# Side-chain replacements in a nanobody against a PRY1-like protein

The target was PRY1-like protein isoform X2 from Macrosiphini, possibly a single domain of it: MALNDLSQNWANELAKRDVASHRPNNAYGENIYTIKSTEQVTELGIKAVNSWYNEIKYFDFQGSNDDMAASTKAFHFTQVIWKDSSELGVGASKSSKSGKLYVVCNYDPHGNIRSQFKDQVLQPSAGVP

The starting binder was a 126-residue nanobody: EVQLLESGGGLVQAGDSLRLSCAASGRTDIIYAMGWFRQAPGKEREFVAAITWSGGRTYYADSVKGRFTISRDNAKNTVYLQMNSLKPEDTAIYYCAAISYGYGYDLDDPNAYNYWGQGTQVTVSS

Co-folded model of the target and the binder:
Amino acid sequence: MALNDLSQNWANELAKRDVASHRPNNAYGENIYTIKSTEQVTELGIKAVNSWYNEIKYFDFQGSNDDMAASTKAFHFTQVIWKDSSELGVGASKSSKSGKLYVVCNYDPHGNIRSQFKDQVLQPSAGVP
Amino acid sequence: EVQLLESGGGLVQAGDSLRLSCAASGRTDIIYAMGWFRQAPGKEREFVAAITWSGGRTYYADSVKGRFTISRDNAKNTVYLQMNSLKPEDTAIYYCAAISYGYGYDLDDPNAYNYWGQGTQVTVSS
């Protein structure tokens, strides 16, 4: 899958540089998670998603689109749950220099579109119709 | 995708002013913030100024505070850097950059920026 390959290649580059940075000119949504850990790479996916999802506490579902587009602490969460993002690529890599682990996810289509937060970021499914 | 095109660079004398422009095109509805970085020969790229698209909050490097002003025109998808009281040490290639959504929230960190322009030269002679 090309999206997995793209994500893995970027994770490898981040591990080589030993710094978290977004892929330049990326057409896809991108979430990056880093941690210094001795854990297996497969366990990191769960930690990454939990870390990103936990930003829900910073997101105001009652806000305007402008308020939501300014919610800088929640942008990983909003990409994770972005309604129209239907494809996911995942890559992970470990820096041989620092031992830091990098998880990169790419989302297609790109989320976090300024005028669309209210329509794309829906409250969790805990019984709300 | 987002494309960024800088303009307004040139050669000026110390004490003069210049105004840089950066026009964004393409998927501009995903831009959270835009900023300016600069790089002098043999030096690392350094943060100059940034502005958020919503709310219009501005951030400046200490070395330019009080002399440079960043502003935006959302209808034209353009940011401006007004540079007053220019000094020879301001000589650099100035790069426009944009964040489509945040890894991190530090607008002075070039690693947060995922779109970059090609740069425009500013030269300040004594």
């Amino acid at each position: 899958m090309a999206l997995n390959d793209l994500s893995q290649n970027w994770a490898n580059e981040l591990a080589k540089r030993d710094v978290a940075s977004h892929r330049p000119n990326n057409a896809y949504g991108e979430n990056i998670y880093t941690i210094k850990s001795t854990e297996q790479v497969t366990e990191l996916g769960i930690k990454a998603v939990n870390s990103w999802y936990n930003e829900i506490k910073y997101f105001d579902f009652q806000g305007s689109n402008d308020d939501m587009a300014a919610s800088t602490k929640a942008f990983h969460f909003t990409q994770v749950i972005w309604k129209d993002s239907s494809e996911l690529g995942v890559g992970a890599s470990k820096s041989s220099k620092s031992g830091k682990l990098y998880v990169v996810c790419n989302y297609d289509p790109h989320g976090n579109i300024r005028s669309q937060f209210k329509d794309q970021v829906l409250q969790p499914s805990a019984g709300v119709p | 995708e987002v494309q960024l095109l800088e303009s307004g660079g040139g050669l000026v004398q110390a004490g003069d002013s210049l105004r840089l422009s950066c026009a964004a095109s393409g998927r501009t509805d995903i831009i959270y913030a835009m900023g300016w970085f600069r790089q002098a020969p043999g030096k690392e790229r350094e943060f100059v100024a940034a502005i958020t698209w919503s709310g219009g909050r501005t951030y400046y490097a200490d070395s330019v505070k009080g002399r440079f002003t960043i502003s935006r025109d959302n209808a034209k998808n353009t940011v401006y850097l007004q540079m007053n009281s220019l000094k020879p040490e301001d000589t650099a290639i100035y790069y426009c950059a944009a964040i489509s959504y945040g890894y991190g929230y530090d607008l002075d960190d070039p690693n947060a920026y995922n779109y970059w322009g090609q740069g425009t030269q500013v030269t300040v002679s004594s």

Numbering runs sequentially along each chain, not by an antibody scheme. The site on the target comprised a mostly looped stretch from Arg17 to Glu30, a largely helical patch between Asp66 and His76, and a segment from His110 to Phe117. All structures and binding effects here, however plausible, were computed rather than measured.

Each candidate was compared with the parent, the best design up to that point. The starting nanobody had no reliable pose on the target, so its residues had no assignable contacts.

## T52F

The first candidate replaced the binder's Thr52, in CDR2, with phenylalanine. From what the model said, T52F likely diminished binding. The pose remained uncertain, so contacts offered no explanation.

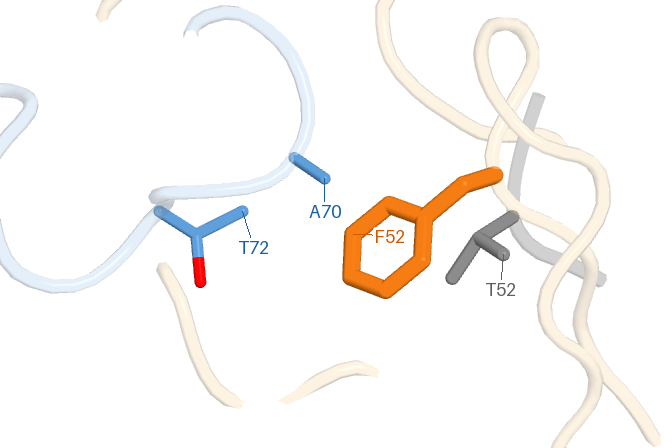
T52F beside target Ala70 and Thr72, with the old side chain in gray, the new one in orange and target residues in blue. Dashes in these pictures mark polar contacts in a single prediction; the text counts only contacts that most of the models share.

## T28A

Alanine took the place of Thr28 in CDR1, removing a hydroxyl and a branch. T28A weakened predicted binding. With no dependable pose, the loss could not be traced to a contact.

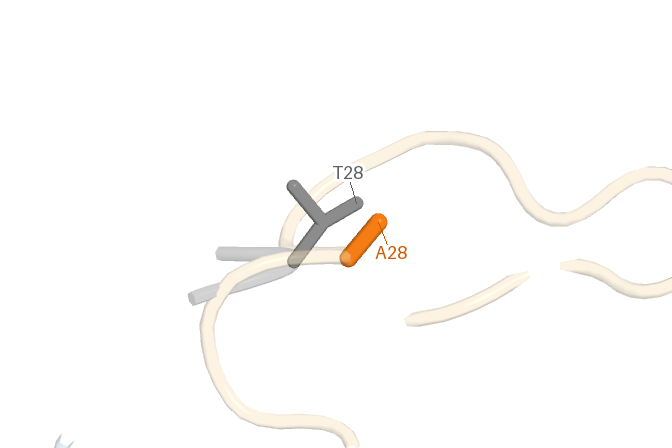
T28A, with no target residue close enough to draw.

## N111R

Asn111 in CDR3 became a longer, positively charged arginine. Introducing N111R lowered modelled binding, and the nanobody's placement stayed unresolved.

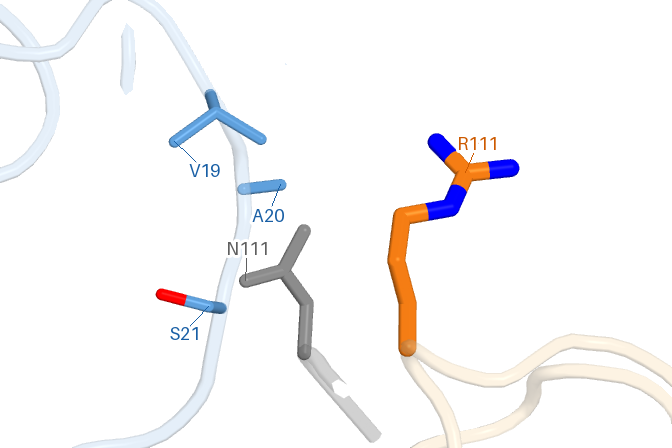
N111R with target Val19, Ala20 and Ser21.

## W53R and G102M

Trp53 in CDR2 became arginine, and Gly102 in CDR3 became methionine. The pair seemed to hurt predicted binding, and no clear pose emerged. Either the lost aromatic ring or the lost glycine flexibility might have been responsible.

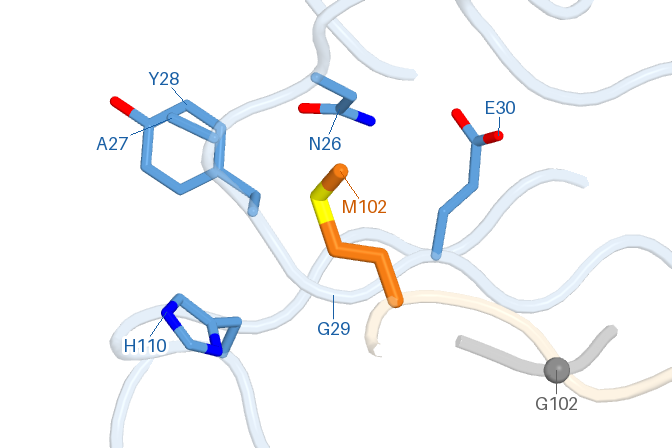
G102M with target Asn26 through Glu30 and His110, the old binder laid onto the new pose.

## Y105Q

Glutamine replaced the aromatic Tyr105 in CDR3. By the model's reckoning, the Y105Q variant was about as good a binder as the parent. Its pose was still unsettled, and the parent was retained.

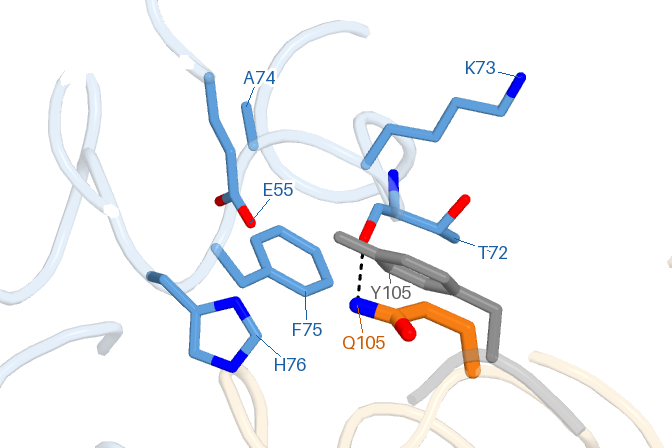
Y105Q with target Glu55 and Thr72 through His76.

## N114A

The binder's Asn114, in CDR3, was shortened to alanine. With N114A, predicted affinity roughly held. Ala114 only grazed the target's His22, Arg23, Pro24 and Asn25, apparently too lightly to matter, and the replacement was not kept.

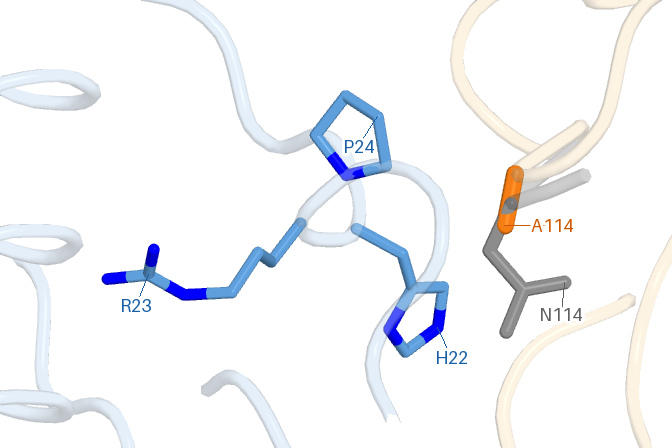
N114A with target His22, Arg23 and Pro24.

## Y115S

Tyr115 in CDR3 became serine, keeping a hydroxyl but losing the ring. According to the model, Y115S likely reduced binding. The ring may have supplied useful packing, though no trustworthy pose confirmed this.

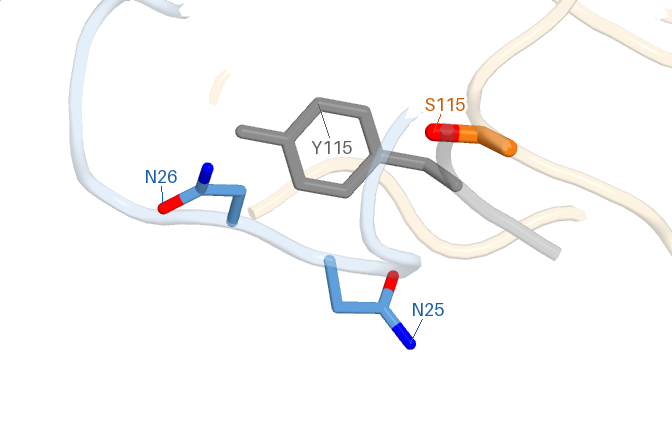
Y115S with target Asn25 and Asn26.

## N114L

The binder's Asn114 was next replaced with leucine. N114L weakened computed binding and left the pose in doubt. Since alanine had been tolerated, added hydrophobic bulk was a likelier cause than loss of the amide.

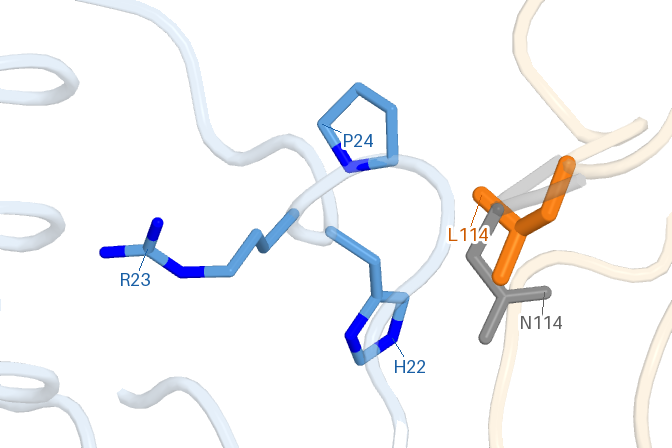
N114L with target His22, Arg23 and Pro24.

## I30M

Ile30 in the binder's CDR1 became the more flexible, unbranched methionine. Introducing I30M lowered predicted binding. There were no reliable contacts to show why.

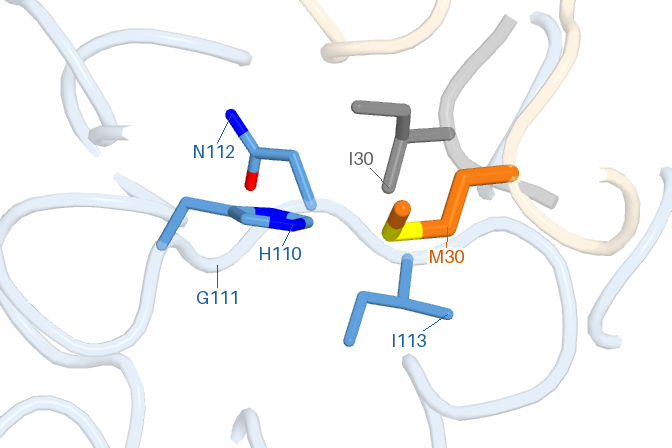
I30M with target His110 through Ile113.

## Y101H and Y103V

Two CDR3 tyrosines were replaced together, Tyr101 with histidine and Tyr103 with valine. The combination seemed to hurt in the model. The pose stayed ambiguous, and the two effects could not be separated.

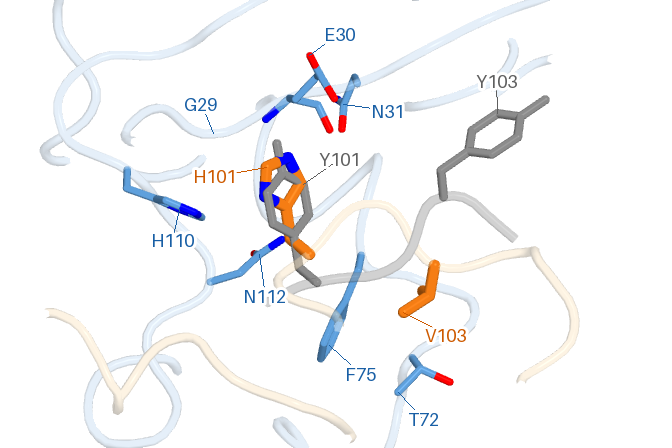
Y101H and Y103V with target residues including Glu30, Phe75 and His110.

## S100P and Y105L

Also in CDR3, Ser100 became proline and Tyr105 became leucine. The model judged this variant a weaker binder than the parent, again without a firm pose. Proline may have constrained the loop unfavorably, but neither replacement was tested alone.

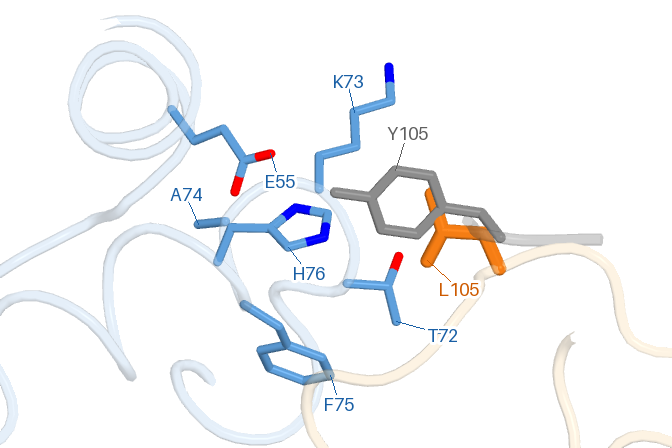
Y105L with target Glu55 and Thr72 through His76.

## Y103D

Tyr103 in CDR3, which had no assignable contacts, was replaced with the short, acidic aspartate. As a result of Y103D, predicted affinity increased greatly.

The nanobody now adopted a defined pose. Asp103 hydrogen-bonded to the target's His22 and His76 and packed against His76. A carboxylate is well suited to accepting hydrogen bonds from histidines, and bridging two separate parts of the site probably anchored the loop. This candidate became the parent.

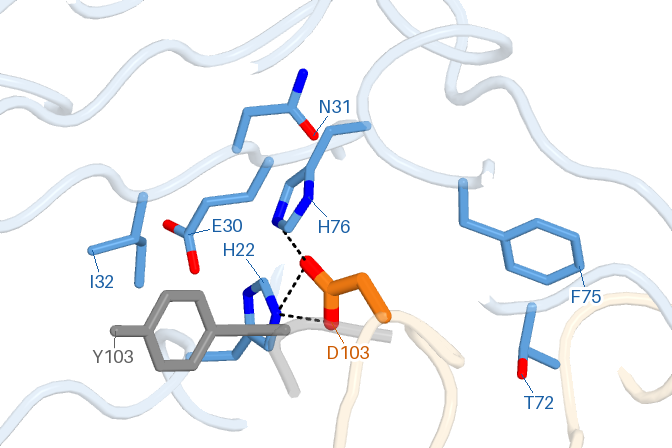
Y103D with target residues including His22, Glu30, Phe75 and His76.

## T52F and S54N

In CDR2, Thr52 became phenylalanine and Ser54 became asparagine. Thr52 had made no consistent target contact, while Ser54 had rested against the target's Ala70. From what the model said, the pair likely enhanced binding.

Phe52 packed against the target's Ala70 and Thr72, whereas Asn54 only brushed Ala70. The binder's Trp53 also gained contact with the target's Asp66. A ring covering small side chains plausibly added useful buried surface. However, T52F alone had been unfavorable in the starting design, so the gain could have depended on Asp103, Asn54 or both. Both replacements were carried forward.

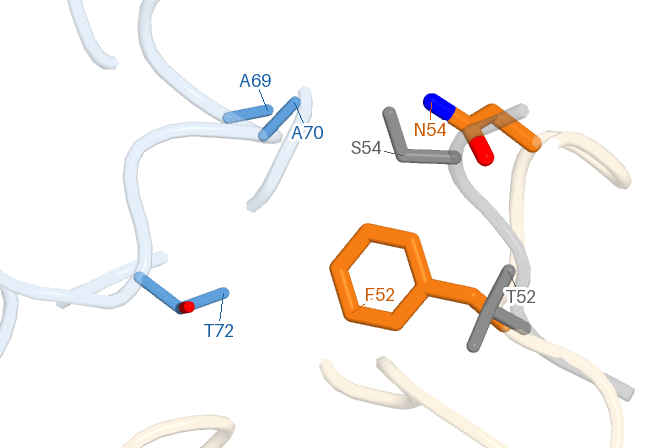
T52F and S54N with target Ala69, Ala70 and Thr72.

## M34E

Met34 in CDR1, which had no lasting contact with the target, became glutamate. M34E left predicted binding essentially unchanged. Glu34 did not engage the target either, and the parent was retained.

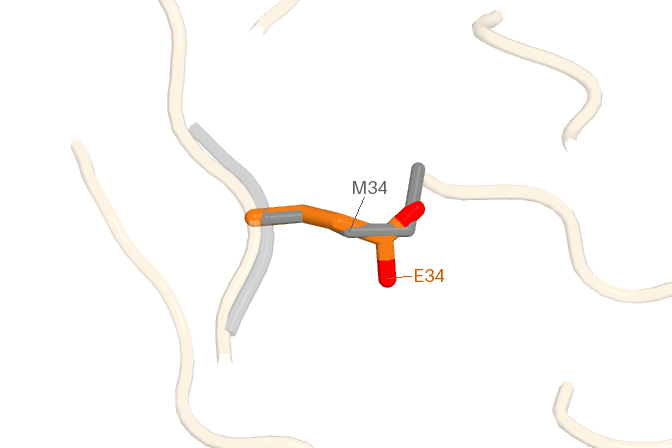
M34E, with no target residue close enough to draw.

## I99D

Aspartate replaced Ile99 in CDR3, another residue without a regular target contact. Introducing I99D raised modelled binding.

Asp99 likewise made no persistent contact, but the binder's Asn111 now packed against the target's Ser21. The effect was presumably indirect, perhaps a shift in the conformation of CDR3, and the contacts did not fully explain it. I99D joined the parent.

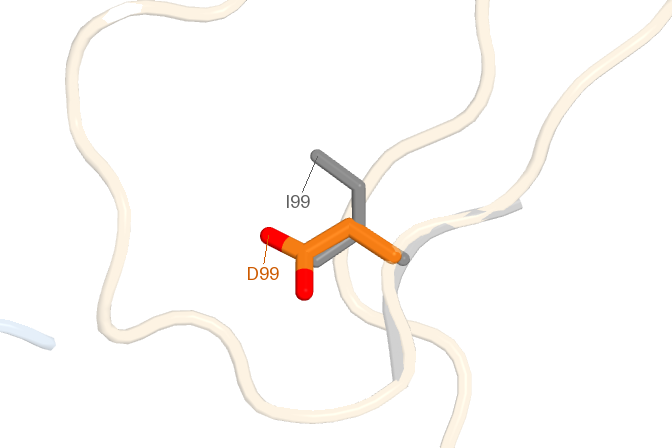
I99D, with no target residue close enough to draw.

## D103Y

Asp103, which packed against and hydrogen-bonded to the target's His22 and His76, was returned to tyrosine. The D103Y change seemed to hurt predicted binding.

Tyr103 packed against the target's His22, Phe75 and His76, and hydrogen-bonded to its Asn31 and the backbone of its Glu30. The binder's Gly102 also gained a backbone hydrogen bond to the target's Thr72. Yet both hydrogen bonds to the histidines were lost, suggesting that they were worth more than the new contacts. Asp103 stayed.

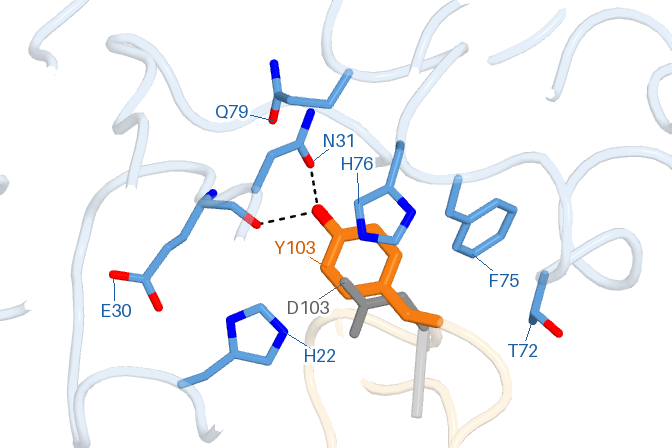
D103Y with target residues including His22, Glu30, Asn31, Phe75 and His76.

## T28I

The binder's Thr28, whose backbone hydrogen-bonded to the target's Arg114, became isoleucine. By the model's reckoning, the T28I variant bound about as well as the parent, and it was not adopted.

Ile28 kept the same bond, which needs no particular side chain. That did not explain the earlier loss with alanine. A branched residue may support the loop, although the two replacements were made in different parents.

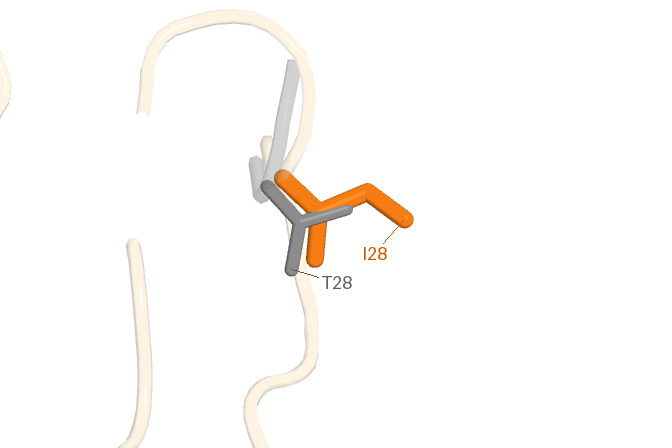
T28I, with no target residue close enough to draw.

## The resulting design

The best design carried T52F, S54N, I99D and Y103D. It was predicted to bind far better than the starting nanobody, with a confidently modelled interface.

Its sequence was: EVQLLESGGGLVQAGDSLRLSCAASGRTDIIYAMGWFRQAPGKEREFVAAIFWNGGRTYYADSVKGRFTISRDNAKNTVYLQMNSLKPEDTAIYYCAADSYGDGYDLDDPNAYNYWGQGTQVTVSS

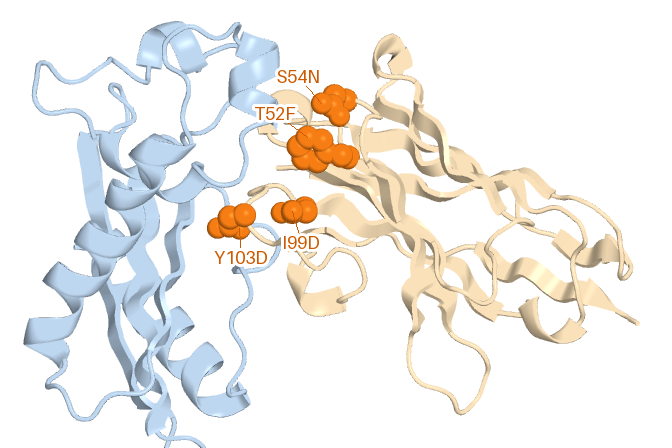
The whole complex, with the target in pale blue, the binder in pale orange and the side chains that differ from the start as orange spheres.

## What this target wants from a binder

Above all, the predictions favored a short, acidic side chain at binder position 103, bridging the target's His22 and His76. Aspartate at position 99 also helped, apparently indirectly.

Aromatic residues carried much of the remaining modelled interface. The binder's Tyr101 lay against the target's His22, Gly29, Glu30 and His110, hydrogen-bonding to Asn26 and the Tyr28 backbone. The binder's Tyr32 and Trp53 both packed on the target's Ala69 and Arg114, while Phe52, favored together with Asn54, covered the target's Ala70 and Thr72. The binder's Tyr115 rested on the target's Asn25.

Smaller residues completed the interface. The backbones of binder positions 28, 29 and 31 hydrogen-bonded to the target's Arg114, and the binder's hydrophobic Ile30 packed on the target's His110 and Ile113. The binder's Asn111 hydrogen-bonded to the target's Arg17, and its Asn114 formed a backbone hydrogen bond with the target's Asn25.

The predictions most clearly disfavored tyrosine at binder position 103, despite its broader contacts. They also argued against alanine at 28, methionine at 30, arginine at 111, leucine at 114 and serine at 115, as well as the paired replacements that removed Trp53, Tyr101 or Ser100. These latter warnings were less secure, because they came from designs without a reliable pose.